# An antibody Fv against ribosomal protein uL18

The target is large ribosomal subunit protein uL18: MKYTRKDSIIKRHRRVRKKVFGTSERPRLSVFRSNMHIYAQVIDDTKQHTLVAASTLEAEVKSTIKSGANCDASIQIGKLIAQRSLEKGIEKVVFDRGGNLYHGRVKALAEAAREAGLDF

The starting Fv, numbered sequentially along each chain, is: VH: QVQLVESGPALVKPTQTLTLTCSFSGFSLPAKALIFSWIRQPPGKALEWLALIRGSDKKFYSSSLKTRLTISKDTSKSQVVLTMTNMDPVDTATYYCARVKYDWLEGAWYPDLWGRGTLVTVSS VL: QPVLTQPPSASGTPGQRVTISCSGSSSNIGRYGVSWYQQVPGTAPKLLIYGNNKRPSGVPDRFSGSKSATSASLAISGLQSEDEADYYCAATDSSNRYATVFGGGTKLTVL

Structure prediction before any mutation:
Amino acid sequence: MKYTRKDSIIKRHRRVRKKVFGTSERPRLSVFRSNMHIYAQVIDDTKQHTLVAASTLEAEVKSTIKSGANCDASIQIGKLIAQRSLEKGIEKVVFDRGGNLYHGRVKALAEAAREAGLDF
Amino acid sequence: QVQLVESGPALVKPTQTLTLTCSFSGFSLPAKALIFSWIRQPPGKALEWLALIRGSDKKFYSSSLKTRLTISKDTSKSQVVLTMTNMDPVDTATYYCARVKYDWLEGAWYPDLWGRGTLVTVSS
Amino acid sequence: QPVLTQPPSASGTPGQRVTISCSGSSSNIGRYGVSWYQQVPGTAPKLLIYGNNKRPSGVPDRFSGSKSATSASLAISGLQSEDEADYYCAATDSSNRYATVFGGGTKLTVL
């Protein structure tokens, strides 16, 4: 039985998570992308608790983009997750690209978050 | 109610060190989430940014003045402090403390709330 | 020298529409949102516009902002005598995104 592409991504994501661990002092910025949307979370792995989230499913984001699946949308989510993190006093994160390569939408999100003031 | 109040006014002699304190109160956000700038305005002239301190205490300074400026934040006292060394008559200005916010849509940091300002006069 | 260029003065009569321009570069206005401040003489600046065109709570809708390329504009419709003040544009610059770069200010006179 062969893995699907989704199964392959899940397996890589699990391996990366073992090496990327977020603490209360430096939580994990996790990125998940689907065919239609991009999602970001800031997670305290010591408590298995999501501190901050943002996605292209939100009405606020939908009104500013044409598509949830491109680099422009990824830039917006990077900026938004950064703003929400900073409003909670979270400036330092460890970046978790998951099973995705650091290119395209993942890179665009990460660089926008860094430009907006997240330190990673 | 949200307030920013600068110490002073002050009269300073040339070469002396200026110390300004901004007392902040009434913010609903945690003190570690608050970001502050100091900005000055010489009489009859434009606004000039001096320094910024982030919630993590990372500090940023005007490139032309950075050797003379120190910014710090004491969250236990709800204060932001600016120190400026080697004062000169050209440094005579109103000094403002400001809260800074980030606008995610346009990717910009902007002062959104300003203190009343304090006049600093450097004698000749 | 201010980083952003504004006309030094502007004027209008009550009820008119007045615009104040702000010229920058690709490293500031061309890349980041613009804010506008009103300063009544003897007082602290007050935020009128952020993010090019957004008004904070309490700012009348007769104040509006816009941006095109590396230039921004503040418009004041229905001009009132209390609008007589100095107006500053401001932006982030890519050389130091935590710095605020200001225009030289525009003195608005209500005739």
């Amino acid at each position: 039985m062969k893995y699907t592409r989704k199964d392959s991504i899940i397996k890589r994501h699990r391996r990366v998570r073992k090496k990327v661990f977020g603490t209360s002092e430096r939580p994990r910025l996790s990125v998940f992308r689907s065919n239609m949307h991009i999602y970001a979370q800031v997670i305290d792995d010591t408590k298995q608790h999501t501190l901050v989230a943002a996605s292209t499913l939100e009405a606020e984001v939908k009104s500013t983009i044409k598509s949830g699946a491109n680099c422009d949308a990824s830039i917006q989510i990077g900026k938004l997750i950064a703003q929400r993190s900073l409003e909670k006093g979270i400036e330092k994160v460890v970046f978790d690209r998951g099973g995705n390569l650091y290119h395209g939408r993942v890179k665009a999100l990460a660089e926008a978050a860094r430009e907006a003031g997240l330190d990673f | 109610q949200v307030q920013l109040v600068e110490s002073g006014p002050a009269l300073v002699k040339p070469t002396q060190t200026l110390t300004l304190t901004c007392s902040f109160s009434g913010f609903s956000l945690p003190a570690k989430a608050l970001i502050f700038s100091w900005i000055r305005q010489p009489p009859g002239k434009a606004l000039e940014w001096l320094a910024l301190i982030r919630g993590s205490d990372k500090k940023f300074y005007s490139s032309s003045l950075k050797t003379r400026l120190t910014i710090s934040k004491d969250t236990s006292k709800s204060q932001v402090v600016l120190t400026m060394t080697n004062m000169d008559p050209v440094d005579t200005a109103t000094y403002y403390c400001a809260r800074v916010k980030y606008d995610w849509l346009e990717g910009a940091w902007y002062p959104d709330l300003w203190g009343r300002g304090t006049l600093v006069t450097v004698s000749s | 020298q201010p980083v952003l260029t504004q006309p030094p003065s502007a004027s209008g009569t009550p009820g008119q529409r007045v615009t104040i321009s702000c010229s920058g570069s690709s490293s500031n206005i061309g890349r980041y949102g613009v804010s506008w401040y009103q300063q009544v003489p003897g007082t602290a600046p007050k935020l009128l516009i952020y993010g090019n065109n957004k008004r904070p709570s309490g700012v009348p809708d007769r104040f509006s902002g816009s941006k095109s390329a590396t230039s921004a504009s503040l418009a004041i419709s229905g001009l009132q005598s209390e609008d007589e003040a100095d107006y500053y544009c401001a932006a982030t610059d890519s050389s130091n995104r935590y710095a605020t770069v200001f225009g030289g200010g525009t003195k608005l006179t209500v005739l």

All structures and binding effects described here are computed, and none is measured.

## VH CDR-H2 and CDR-H3

Step 1 mutates S to K at VH position 56, and predicted binding is greatly weakened relative to the reference, at this point the starting design. VH S56 lies against the target loop residue E91 and hydrogen-bonds to it, through its backbone as well as its side chain. Lysine might seem a natural partner for glutamate, but the mutant has no reliable modelled pose. A short hydroxyl side chain probably fits this close approach better than a long, charged one.

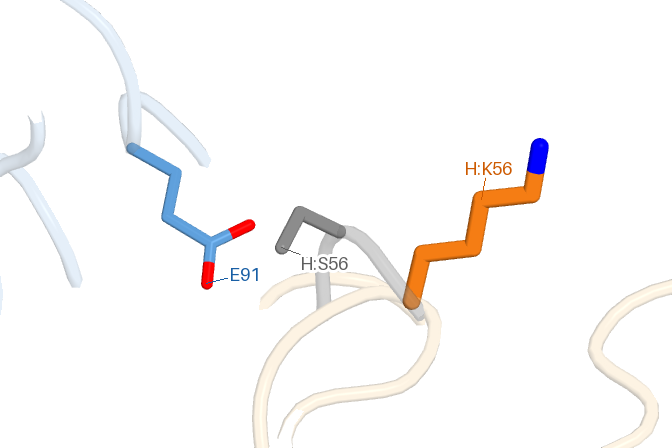
S to K at VH position 56 beside target E91, with the old side chain in gray, the new one in orange and target residues in blue. Throughout, dashed lines are the polar contacts of just the one model drawn; some don't hold up in repeat predictions, and the text doesn't count them.

Step 2, Y to W at VH position 102, is predicted to be strongly affinity-reducing. The tyrosine rests on Q83 and A116 in the target's helices, whereas the tryptophan variant cannot be placed with confidence. The larger indole may be hard to accommodate there.

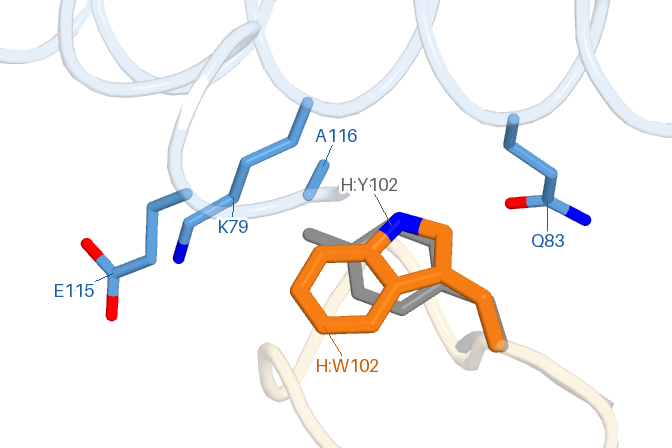
Y to W at VH position 102, with target K79, Q83, E115 and A116.

Step 3 changes G to Y at VH position 107, and the computed classification is a large loss of affinity. The glycine makes no lasting target contact and the mutant's pose is uncertain, so contacts offer no explanation. CDR-H3 may need the backbone freedom of glycine, or lack room for a ring.

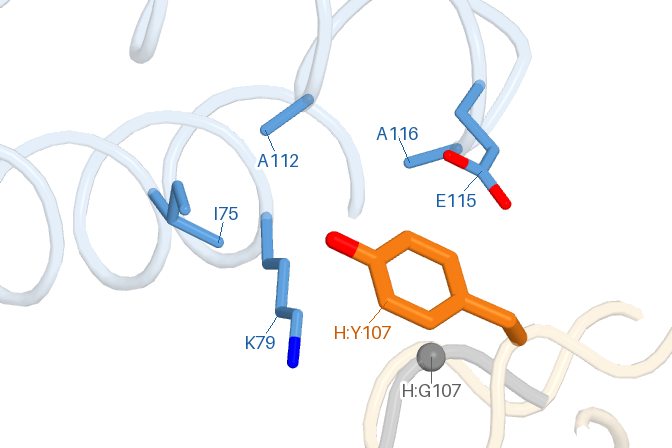
G to Y at VH position 107, with target I75, K79, A112, E115 and A116.

## The tyrosines at VL 98 and VH 102

For step 4, Y to S at VL position 98, binding is expected to deteriorate sharply. This CDR-L3 tyrosine only grazes target G117, yet with serine no dependable pose emerges. The ring may support the neighbouring binder loops, a role that target contacts would not reveal.

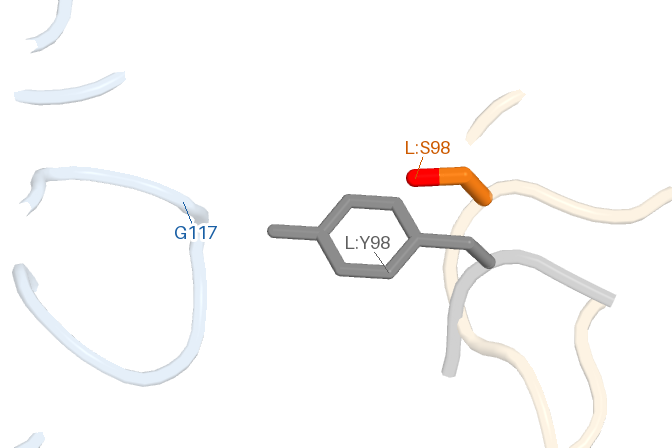
Y to S at VL position 98, with target G117.

Step 5 mutates Y to Q at VH position 102, and predicted binding falls far below the reference. Glutamine keeps hydrogen-bonding ability but gives up the flat ring that covers target Q83 and A116, and the complex is no longer well defined. Taken with the tryptophan result, this suggests a preference for both the size and the shape of tyrosine.

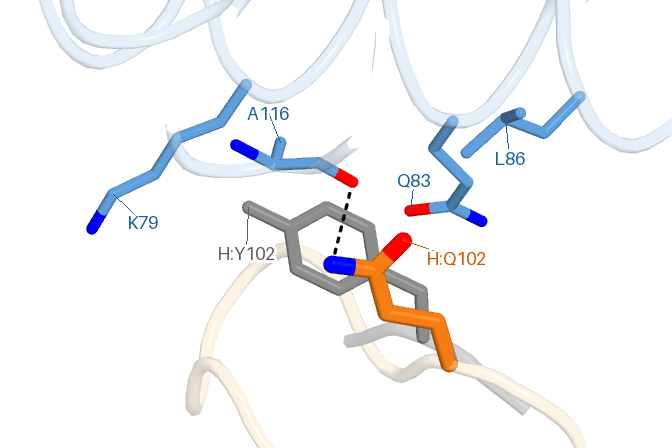
Y to Q at VH position 102, with target K79, Q83, L86 and A116.

Step 6, Y to H at VL position 98, is predicted to be affinity-reducing. The light touch on target G117 again gives way to an uncertain pose. The loss is less severe than with serine, perhaps because a smaller aromatic ring replaces part of the tyrosine's bulk.

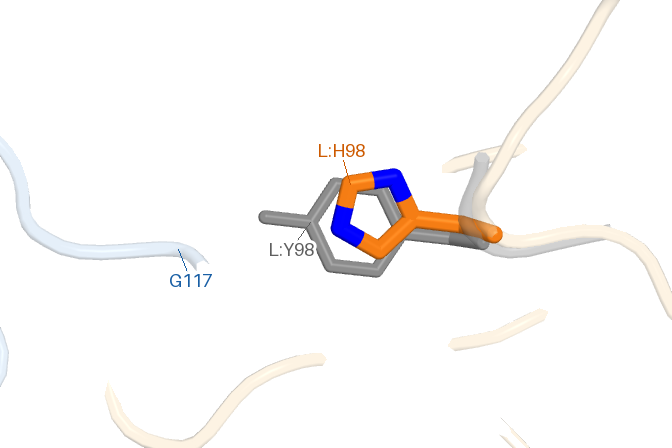
Y to H at VL position 98, with target G117.

## The VH loops and the helical face

Step 7 combines four VH mutations: L to K at position 29, K to Y at 32, G to N at 55 and W to Y at 104. The variant is classed as strongly affinity-reducing in the model. In the reference, VH L29 brushes target E87, VH K32 lies on target G89, and the VH G55 backbone hydrogen-bonds to target E91. VH W104 spreads across target E60, V61, Q76, K79, L80 and Q83, with hydrogen bonds to E60 and, through its backbone, to Q83. The variant has no trustworthy pose, and the loss cannot be assigned to any one mutation.

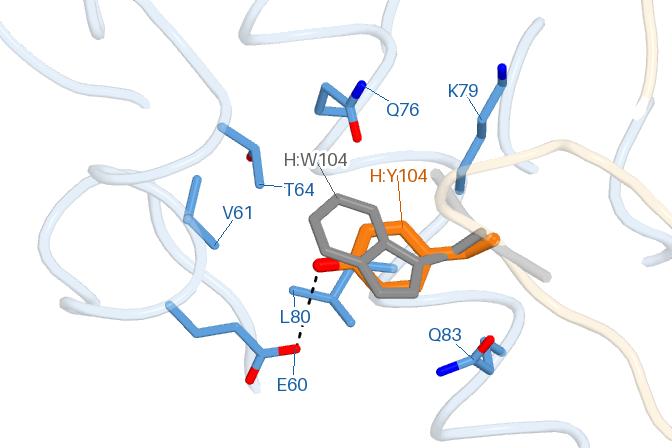
W to Y at VH position 104, with target E60, V61, T64, Q76, K79, L80 and Q83.

With step 8, L to D at VH position 105, binding probably deteriorates greatly, according to the prediction. Leucine packs against target T64, while aspartate leaves the binding mode unresolved. A carboxylate is costly to remove from water, and it may also be repelled by the acidic target E60 nearby.

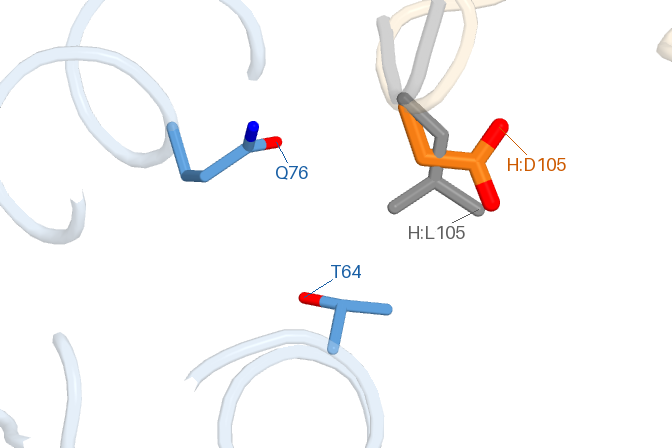
L to D at VH position 105, with target T64 and Q76.

Step 9 mutates W to L at VH position 104 alone, and computed binding is much weaker than in the reference. No convincing pose remains. Leucine is hydrophobic, but it can neither span the surface from target V61 to Q83 nor donate a side-chain hydrogen bond to E60. The broad indole appears to act as an anchor.

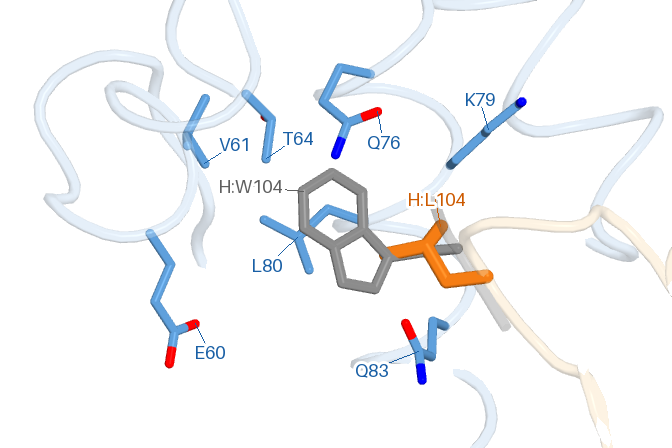
W to L at VH position 104, with target E60, V61, T64, Q76, K79, L80 and Q83.

## Beside target E115, Q83 and L86

Step 10, Y to W at VL position 32, is predicted to be roughly affinity-neutral. The tyrosine skims target E115, and the tryptophan packs against it more fully. Extra contact with a charged side chain seems to bring little here, and the starting design remains the reference.

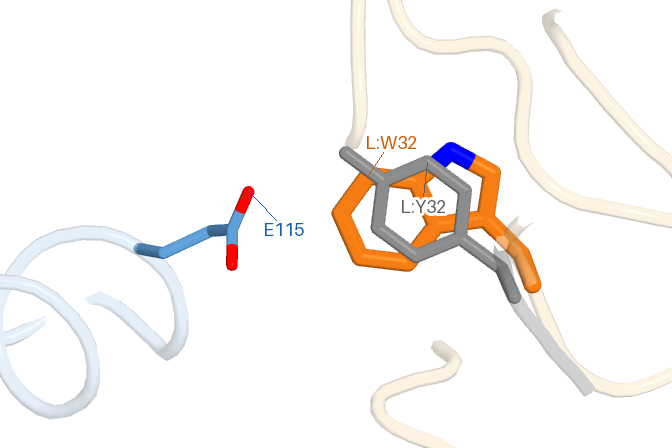
Y to W at VL position 32, with target E115.

Step 11 changes D to H at VH position 103, and the computed classification is strongly affinity-enhancing. Both residues make only glancing contact with target Q83, so contacts do not explain the gain. Removing a negative charge may help on a face that carries target E60 and E87, or histidine may favor a suitable CDR-H3 conformation. This variant becomes the reference.

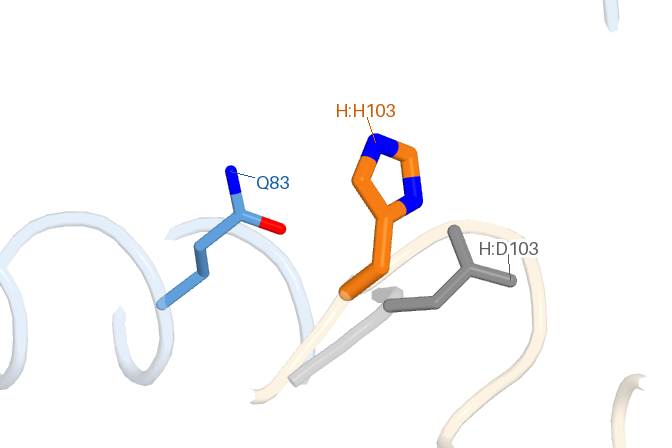
D to H at VH position 103, with target Q83.

For step 12, W to F at VH position 109, binding is expected to improve. Phenylalanine keeps the tryptophan's contacts with nonpolar target L86 and A116. Meanwhile VH Y102 reaches target L86 and VH H103 settles against target Q83, although VH L105 loses its packing on target T64. The smaller ring plausibly lets its neighbours sit closer. The mutation is carried forward with VH H103.

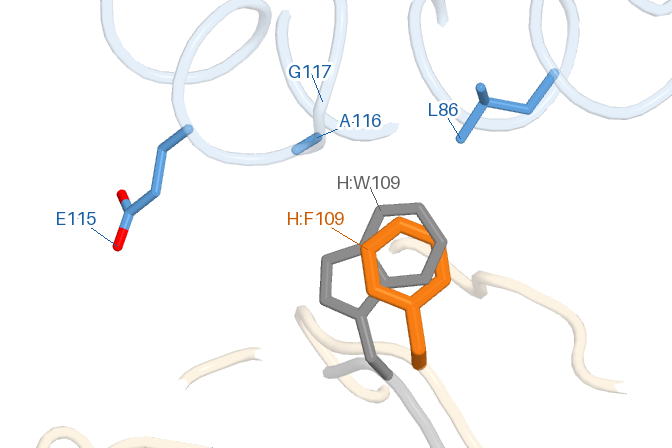
W to F at VH position 109, with target L86, E115, A116 and G117.

## Across the VH and VL loops

Step 13 combines A to E at VH position 31, L to I at VH 105, E to G at VH 106 and R to N at VL 97. Predicted binding improves relative to the reference. VH I105 packs on target T64, which the leucine by now only skims, while VH positions 31 and 106 make no stable target contact before or after. VL N97 gives up the arginine's packing and hydrogen bond to the backbone of target E115.

Elsewhere, VH A33 gains packing on target E87 and VH S56 on target E91, while VH R54 loses it on target G117 and VH H103 on target Q83. The branched isoleucine may suit T64, but no mutation is isolated for credit. All four enter the reference.

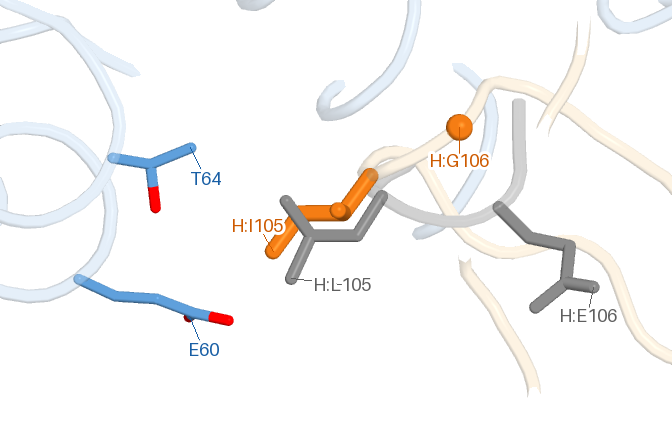
L to I at VH position 105 and E to G at VH position 106, with target E60 and T64.

With step 14, R to F at VH position 54, predicted affinity stays about the same. In the current reference the arginine simply packs on target E91, without the salt bridge of the starting design. Phenylalanine keeps that contact and adds target L86. VH K58 and VL N97 gain hydrogen bonds to the target backbone at G117 and E115, respectively, but packing is lost between VH S56 and target E91 and between VH I105 and target T64. These changes seem to cancel, and the reference keeps its arginine.

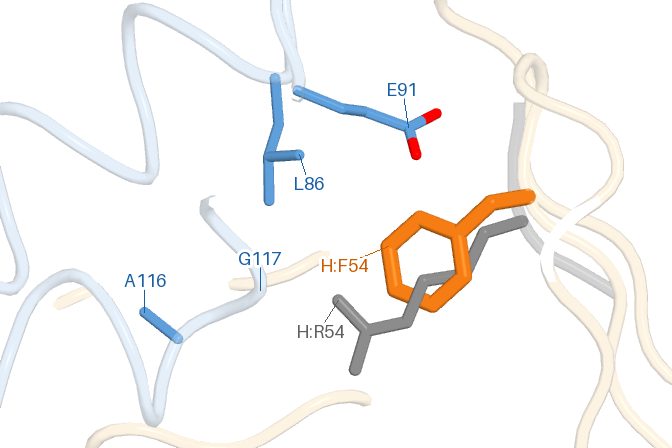
R to F at VH position 54, with target L86, E91, A116 and G117.

Step 15 brings together four VH mutations: A to R at position 33, G to A at 55, S to K at 56 and Y to W at 102. The model classes the set as strongly affinity-reducing. VH R33 lies on target G89 instead of E87. VH K56 forms a salt bridge with target D119, but VH positions 54 to 56 all lose their hold on target E91. VH W102 retains target K79, Q83 and A116 but misses L86, and VH F109 comes away from target L86 and A116. The individual effects cannot be separated, though the mutations at VH 56 and 102 each lower predicted binding on their own in the starting design. The reference is unchanged.

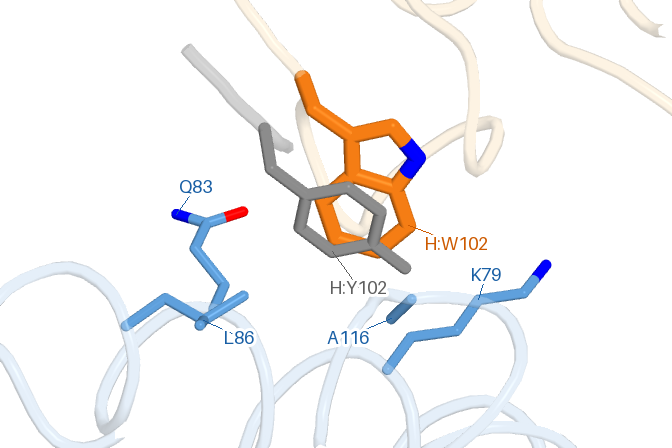
Y to W at VH position 102, with target K79, Q83, L86 and A116.

## The interface as a whole

The best design is that of step 13, with a confidently modelled interface and far better predicted binding than the start. It carries VH E31, H103, I105, G106 and F109, together with VL N97.

Its sequence is: VH: QVQLVESGPALVKPTQTLTLTCSFSGFSLPEKALIFSWIRQPPGKALEWLALIRGSDKKFYSSSLKTRLTISKDTSKSQVVLTMTNMDPVDTATYYCARVKYHWIGGAFYPDLWGRGTLVTVSS VL: QPVLTQPPSASGTPGQRVTISCSGSSSNIGRYGVSWYQQVPGTAPKLLIYGNNKRPSGVPDRFSGSKSATSASLAISGLQSEDEADYYCAATDSSNNYATVFGGGTKLTVL

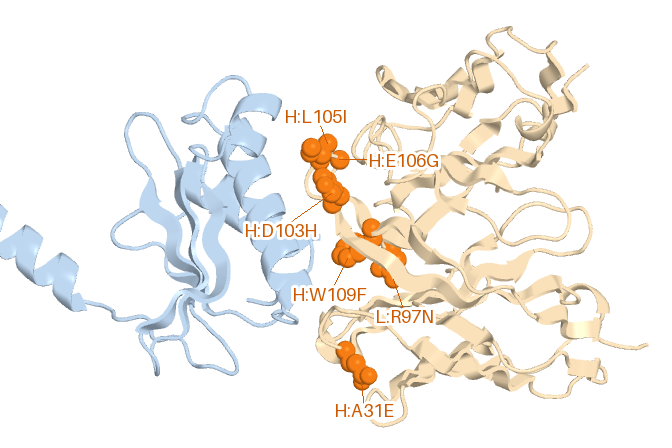
The final complex, with the target in pale blue, the binder in pale orange and the side chains that differ from the start as orange spheres.

On the target's helical face, the predictions favor an aromatic CDR-H3. Tryptophan at VH 104 covers target E60, V61, T64, Q76, K79 and L80, and its backbone hydrogen-bonds to target Q83. Tyrosine at VH 102 and phenylalanine at VH 109 share target L86 and A116. Histidine is preferred to aspartate at VH 103, and a branched aliphatic residue suits VH 105 beside target T64.

At the target's E91 loop, the predictions favor keeping the small VH G55 and S56 with their hydrogen bonds, while VH 54 accepts arginine or phenylalanine. Target E115 is met by a salt bridge from VL R31, a hydrogen bond from VL Y32 and packing from VL Y98, where tyrosine is preferred to serine or histidine.

The predictions argue against lysine at VH 56, tryptophan or glutamine at VH 102, leucine at VH 104, aspartate at VH 105 and tyrosine in place of VH G107. Overall they favor side chains sized to their sites over added bulk or charge.